Interviewer: The target is a PIN domain-containing protein from Candidatus Lokiarchaeota archaeon.

Target sequence: MKLLIDTCTWLKLEMLNEDKLFDPLKIYDWMAIEITHQVLKELEYYNCKSIKEEKTKINPIENKRIYKNALGLNFDEADASILSFGRKSKSYIIVSEDGALLEYARINNFTALQLIDLFRIYFQKGLIESRKLYHLVKYLRKKKNITKRKRKEILEYREKSQLF

Starting minibinder sequence: MDALEAFIFALKRLLRSILSNSEALEAFRRLDVDDPEEVMRFFERYFGDSDDFDIVAYYYRRYFGSARLLRVLRRLAREYRASLDLFRRQ

The two are predicted to dock like this:
């Protein structure tokens, strides 16, 4: 499985690193990380430091029909390029915080996650501690990146896992 | 950026927001996109607290009666409906 991470999520990972809550370089130890040329262009514009370019595969647009459709739904080129990989959902997990992108993925049965769902999976695999997951959830809720319902869902999962 | 360009830019972002709200998506499918007042009431109902709506509403009220603005509003709404129809067939 490969992670295809959108621009906004890369910037969020940078903020987490700056606040010493999570080191984005650890994701490279756990999963293959990929972006598109369009995402890379945006990351360069923002001078994003959370990406390790020498370990990141850079892809051209995959499915041009999906890319064109996403542009017609007013996604920008970077988001449309990410969605163009959606039919490869057996090989790719899209990571995004954008509600419209996530809904596009849901309707087409593409595999897409929010960042906090990725962290929950890492907790389930023993790659991050229960205490770390708690702090990440609190941080993301404070920044209003996740809903109160999502916070409750993740914290209940964490509590049930600790009981057993 | 002139007024029409600002209107188009905000309107495109506002239209994209429909995908992030399933109730809005269902309502938009049934909306009379040829009626500018219905389209504006729809945006206010579902996205009335967004910055994009504030911009779209500002130019809509300021230039009310502009045939060019009303044609753009109608065209972009129709095109988005068509894109959604194509999207649902995939």
């Amino acid at each position: 499985m490969k992670l295809l991470i959108d621009t906004c999520t890369w910037l969020k990972l940078e903020m987490l690193n700056e606040d010493k809550l999570f080191d984005p370089l650890k994701i490279y130890d756990w999963m293959a990380i990929e972006i598109t040329h369009q995402v890379l262009k945006e990351l360069e514009y923002y001078n994003c430091k959370s990406i390790k370019e020498e370990k990141t595969k850079i892809n051209p647009i995959e499915n041009k029909r999906i890319y064109k459709n996403a542009l017609g739904l007013n996604f920008d080129e970077a988001d449309a390029s990410i969605l163009s990989f959606g039919r490869k959902s057996k090989s790719y997990i899209i990571v995004s915080e954008d509600g419209a992108l996530l809904e596009y993925a849901r309707i087409n049965n593409f595999t897409a996650l929010q960042l906090i769902d990725l962290f929950r999976i890492y907790f389930q695999k023993g790659l991050i501690e229960s205490r770390k997951l708690y702090h990440l959830v609190k941080y993301l809720r404070k920044k209003k990146n996740i809903t109160k319902r999502k916070r409750k869902e993740i914290l209940e999962y964490r509590e049930k896992s600790q009981l057993f | 950026m002139d007024a029409l360009e600002a209107f188009i830019f905000a309107l495109k972002r506002l239209l994209r927001s429909i995908l992030s709200n399933s109730e809005a998506l269902e309502a938009f499918r049934r909306l009379d996109v040829d009626d500018p007042e219905e389209v504006m009431r729809f945006f206010e109902r579902y996205f009335g607290d967004s910055d994009d709506f504030d911009i779209v509403a500002y130019y809509y009220r300021r230039y009310f009666g502009s045939a060019r603005l009303l044609r753009v509003l109608r065209r972009l709404a129709r095109e988005y409906r068509a894109s959604l129809d194509l999207f649902r067939r995939q």

Designer: All structures and binding effects here are predictions from computer models, not measurements.

Interviewer: The first trial is Y80K. What does the binder's tyrosine touch?

Designer: From helix 5, it rests against target L73 and N74 and hydrogen-bonds to the L73 backbone. The mutation is predicted to impair binding severely, leaving no reliable pose. A charged, flexible lysine probably cannot cover that leucine as a ring does.

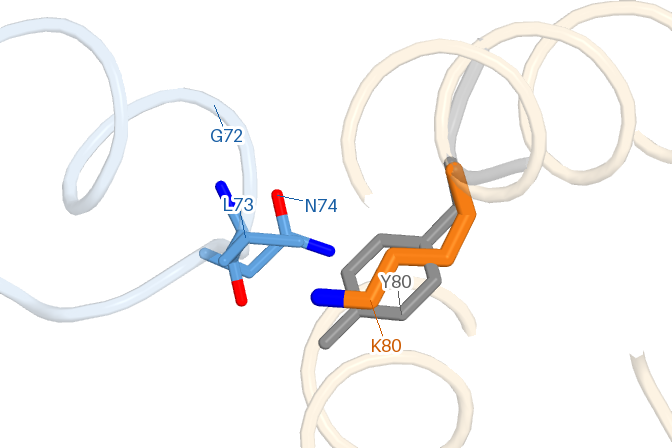
Y80K overlaid on the starting pose near target G72, L73 and N74, with the old side chain gray, the new one orange and target residues blue. Each close-up shows one of several predicted models, with close polar atoms joined by dashes; only those that persist from model to model count as bonds in the text.

Interviewer: What about L15E with S83D?

Designer: Binder L15 only grazes target N74, while S83 contacts target L73 and hydrogen-bonds to the G72 backbone. This variant is predicted to bind far more weakly, with no dependable placement. Either new carboxylate could be costly to bury.

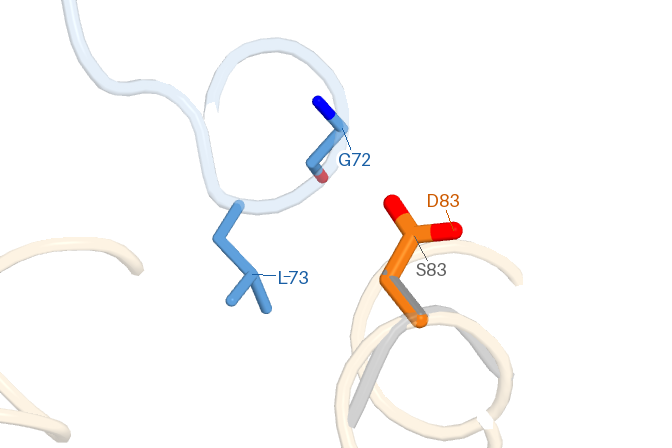
S83D overlaid on the starting pose beside target G72 and L73.

Interviewer: And L15V with F87Q?

Designer: L15 is marginal to the interface, but F87, on helix 5, lies against target L73, Y104, I107 and N108. The pair is predicted to be strongly deleterious, and no convincing complex forms. Glutamine may be too polar for that largely hydrophobic patch, though the valine could contribute.

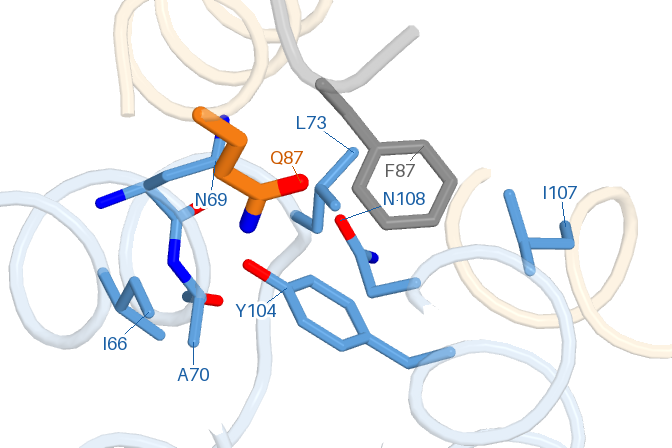
F87Q overlaid on the starting pose near target L73, Y104, I107 and N108.

Interviewer: What does L19D do?

Designer: It replaces a helix 1 leucine nestled against target L73, F75 and A100. Binding is predicted to be much weaker, and the pose becomes uncertain. Aspartate would likely give up its surrounding water without finding a partner among those nonpolar side chains.

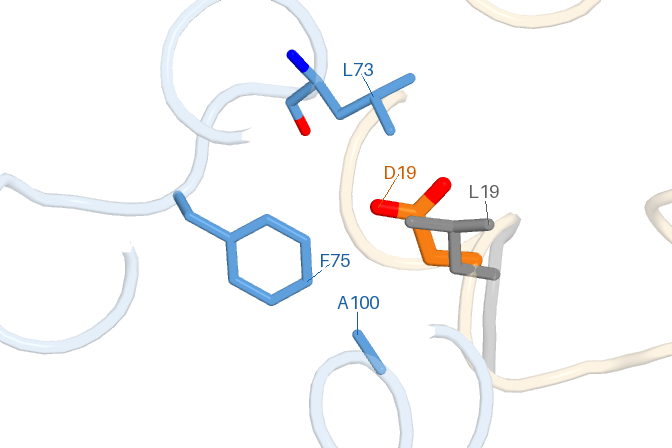
L19D overlaid on the starting pose near target L73, F75 and A100.

Interviewer: How does Y80F fare?

Designer: It removes the hydroxyl from the tyrosine that touches target L73 and N74. This is predicted to improve binding, and it becomes the template, the best design so far and the basis for further mutations. F80 still covers L73 without the hydrogen bond, suggesting that nonpolar contact is what matters here. Binder S20 also trades its contact with target G99 for a hydrogen bond to the A100 backbone.

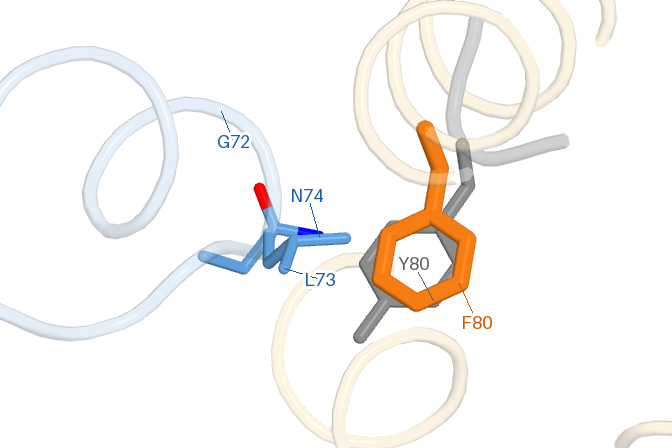
Y80F beside target G72, L73 and N74.

Interviewer: Take L19V, F80G, F87L and Q90H together.

Designer: Binder L19, F80 and F87 all meet target L73, while Q90 brushes target R65, R87 and N108. The set is predicted to impair binding greatly, with no trustworthy pose. Shrinking several hydrophobic side chains at once probably strips away too much packing, but no single mutation can be blamed.

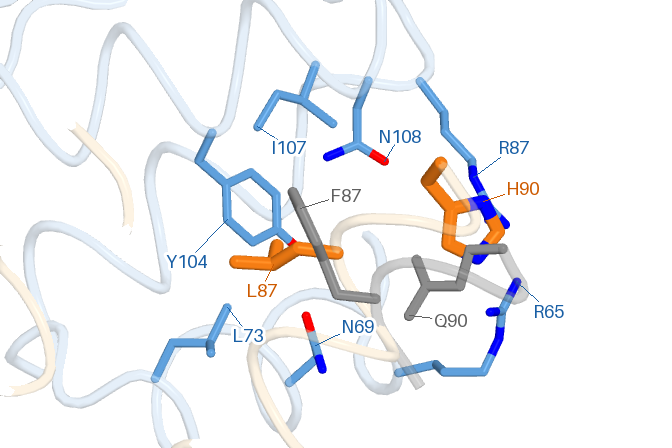
F87L and Q90H overlaid on the template's pose near target R65, L73, R87, Y104 and I107.

Interviewer: What happens with S20R and F87L?

Designer: S20 hydrogen-bonds to the backbone of target A100, and F87 sits against target L73, Y104, I107 and N108. The variant is predicted to bind more tightly and takes over as the template. R20 lies along target G99 and A100, L87 keeps the hydrophobic contacts while losing N108, and binder Q90 gains hydrogen bonds to target N69 and Y104. Leucine may let the helix end settle better, though the credit cannot be divided.

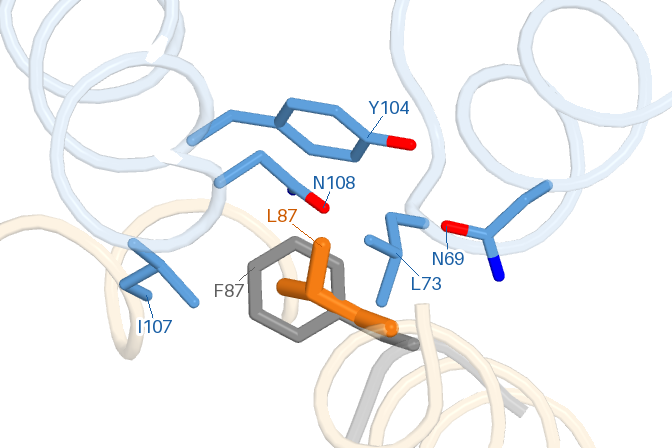
F87L near target N69, L73, Y104, I107 and N108.

Interviewer: Next come L19K, R20L, E79L and F80W.

Designer: In the template, L19 touches target F75 and A100, R20 touches G99 and A100, E79 skims G72, and F80 covers L73. Together the mutations are predicted to be highly deleterious, and the binder finds no clear position. Charge at 19 is a plausible cause, given L19D, although the bulky tryptophan might also interfere.

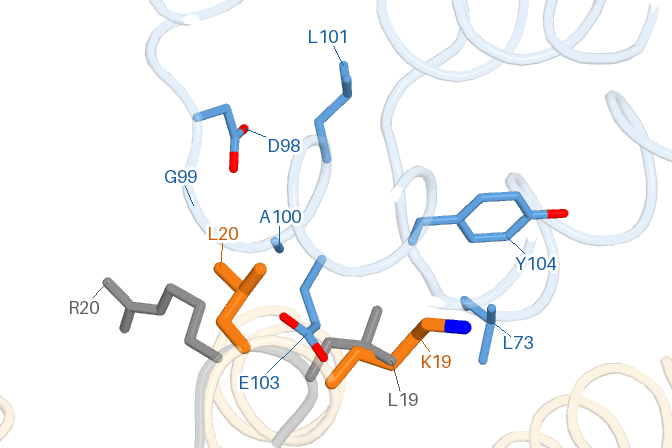
L19K and R20L overlaid on the template's pose near target L73, G99, A100 and Y104.

Interviewer: And L19R by itself?

Designer: Again the leucine against target F75 and A100 goes. This is predicted to impair binding sharply, without a credible pose. Aspartate and arginine have the same effect, so the site seems to reject charge of either sign.

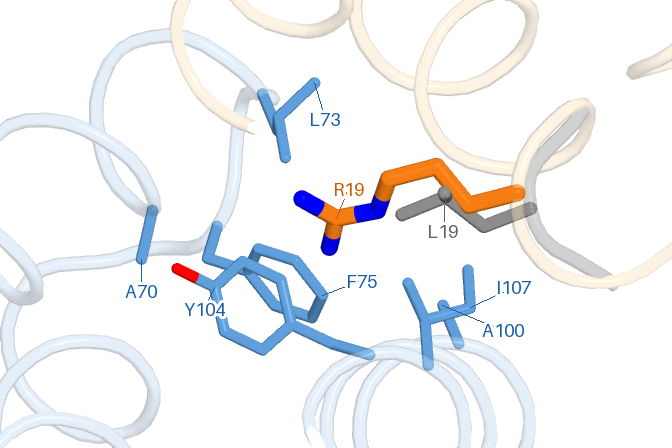
L19R overlaid on the template's pose near target L73, F75 and A100.

Interviewer: What about R20N?

Designer: The arginine runs along target G99 and A100. Replacing it is predicted to be neutral, so the template stays. N20 reaches only G99, which suggests that neither length nor positive charge is essential here.

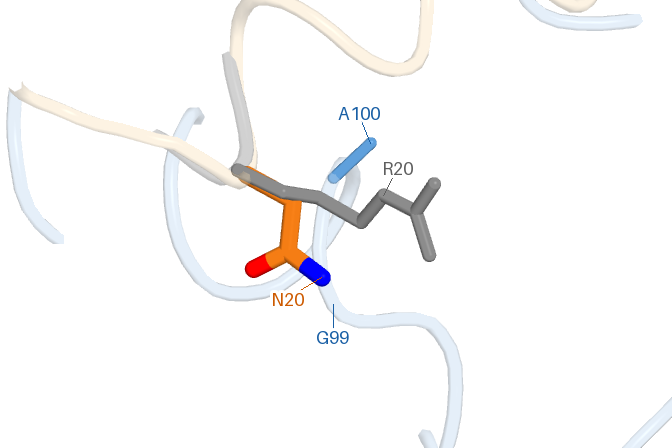
R20N beside target G99 and A100.

Interviewer: How about R16Q?

Designer: Binder R16, on helix 1, contacts target N74, F75 and A100 and forms a salt bridge with D98. Predicted binding is about the same, and R16 is retained. Glutamine keeps the packing and hydrogen-bonds to the backbone of target L73 and N74. That may offset losing both the salt bridge and binder Q90's bond to target Y104.

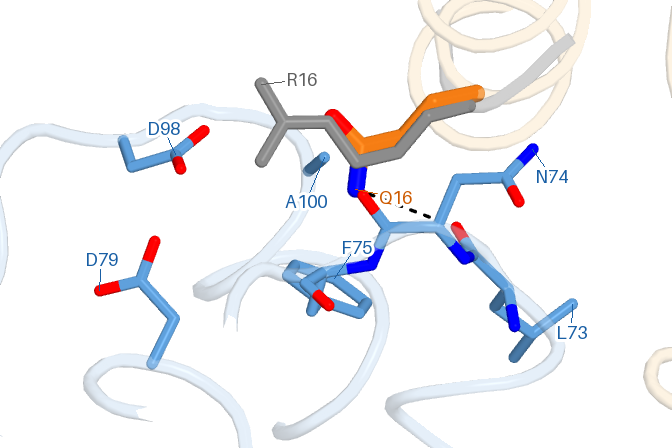
R16Q near target N74, F75, D98 and A100.

Interviewer: What does L87A do?

Designer: It trims the leucine that spans target L73, Y104 and I107. The variant is predicted to bind much more weakly. Alanine reaches only Y104 and is probably too small to fill the patch. Binder L86 picks up target N69, but R16 loses target A100 and Q90 loses its bond to target Y104.

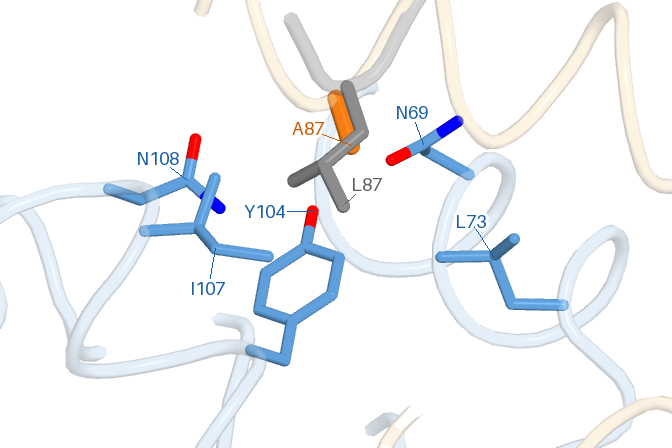
L87A near target L73, Y104 and I107.

Interviewer: And F9Y?

Designer: Binder F9, on helix 1, makes no lasting contact with the target. The mutation is predicted to be neutral and is not adopted here. Tyrosine makes no lasting contact either, so its hydroxyl presumably has little to influence.

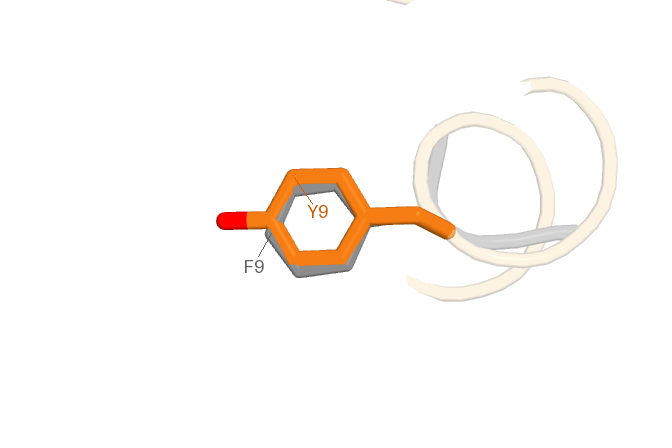
F9Y, with no target residue near enough to draw.

Interviewer: Consider F80H with L87F.

Designer: F80 rests on target L73, and L87 on target L73, Y104 and I107. The combination is predicted to impair binding. H80 keeps L73 and hydrogen-bonds to target N74, while F87 regains N108. Elsewhere, binder L19 shifts from target A100 to Y104, and hydrogen bonds disappear between binder K12 and target N74 and between binder Q90 and target N69. A more polar ring at 80, a larger residue at 87, or both may unsettle the fit.

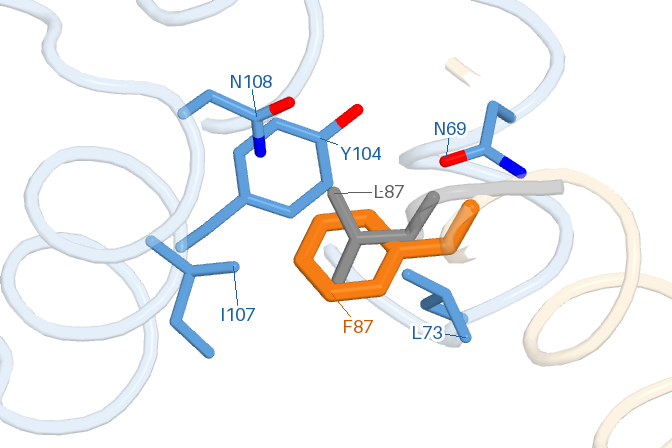
L87F near target N69, L73, Y104, I107 and N108.

Interviewer: What about R13E, L19I, R20I and E79R?

Designer: R13 has no stable target contact and E79 just skims target G72. L19 meets target F75 and A100, and R20 meets G99 and A100. The set is predicted to leave binding essentially unchanged, so the template stands. I19 touches target L73, F75, A100 and E103, I20 keeps the arginine's contacts, and E13 and R79 stay peripheral. Isoleucine probably preserves the hydrophobic bulk needed at 19, though opposing effects could cancel.

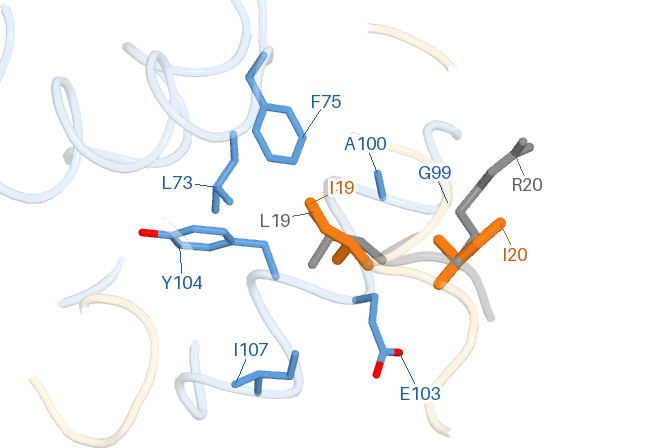
L19I and R20I near target L73, F75, G99, A100 and E103.

Interviewer: How does F80E fare?

Designer: It replaces the ring covering target L73. The mutation is predicted to be severely deleterious, with no well-defined complex. As with lysine, a charged group seems a poor cover for that leucine.

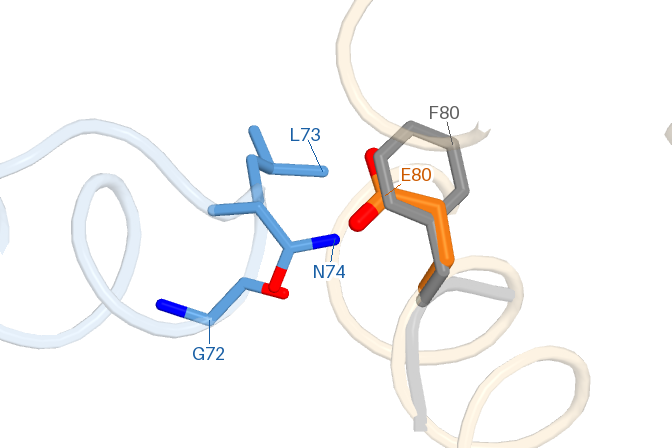
F80E overlaid on the template's pose near target G72, L73 and N74.

Interviewer: And R16K?

Designer: The arginine lies against target N74, F75 and A100 and pairs with D98. Lysine is predicted to improve binding, giving a new template. It keeps the same partners and the salt bridge, so the contacts do not explain the gain.

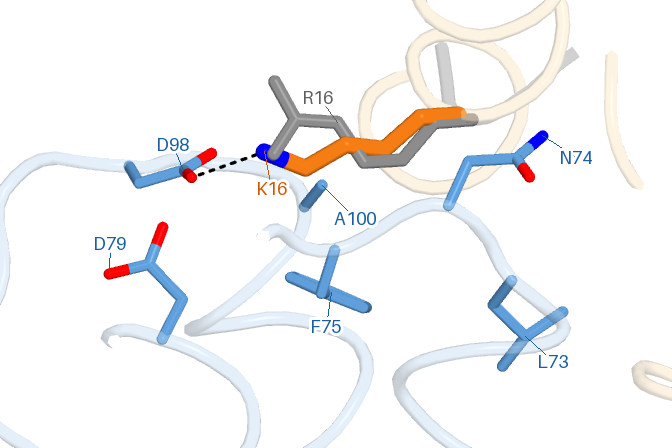
R16K near target N74, F75, D98 and A100.

Interviewer: What happens with D2S, F9Y, D32N and R88L?

Designer: None of the original residues touches the target consistently. Together the mutations are predicted to be beneficial, and all are kept. Only L88, on helix 5, reaches the target, at I107. Meanwhile, binder S83 and Q90 lose their hydrogen bonds to target G72 and N69, respectively, and binder L84 leaves target L73. Extending the hydrophobic contact is a plausible reason for the gain, and F9Y alone is predicted to be neutral, but R88L is never isolated.

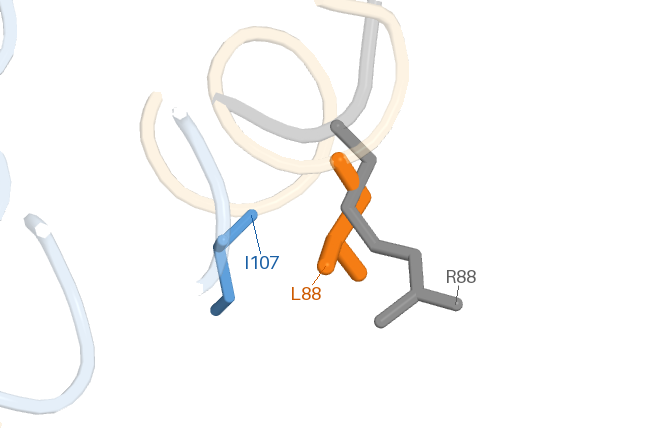
R88L beside target I107.

Interviewer: Which design is best overall?

Designer: That last variant, which is predicted to bind far more tightly than the start and has a confidently modelled interface. It carries D2S, F9Y, R16K, S20R, D32N, Y80F, F87L and R88L.

Final sequence: MSALEAFIYALKRLLKSILRNSEALEAFRRLNVDDPEEVMRFFERYFGDSDDFDIVAYYYRRYFGSARLLRVLRRLAREFRASLDLLLRQ

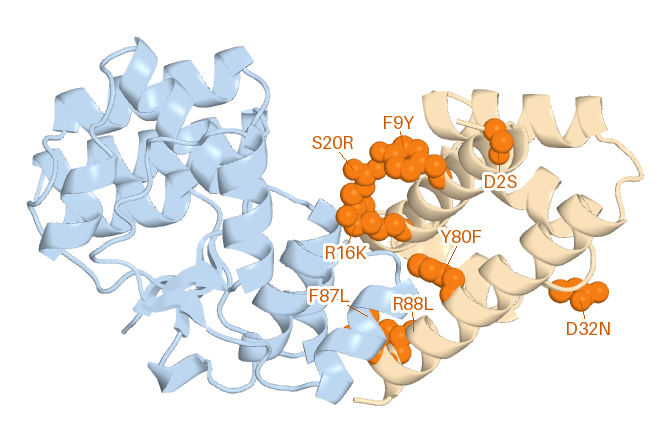
The final complex, with the target pale blue, the binder pale orange and the side chains that differ from the start as orange spheres.

Interviewer: So what does this target want from a binder?

Designer: The predictions favor hydrophobic side chains from helices 1 and 5 gathered around target L73. Binder position 19 suits leucine, or apparently isoleucine, against target L73, F75 and A100. Position 80 favors phenylalanine over tyrosine. Position 87 needs hydrophobic bulk against target L73, Y104 and I107, with leucine in the best design, and leucine at 88 may usefully extend that contact.

Around this core, lysine is preferred at binder position 16, opposite target D98, while glutamine does about as well as arginine. Position 20 is tolerant. Binder K12 hydrogen-bonds through its backbone to target N74, S83 lies against target G72 and L73, and Q90 bonds to target R87, but their individual importance is untested.

The predictions argue against charge of either sign at 19 or 80 and against shrinking 87 to alanine. Less certainly, they discourage glutamine at 87, acids at 15 and 83 together, and trimming several core side chains at once.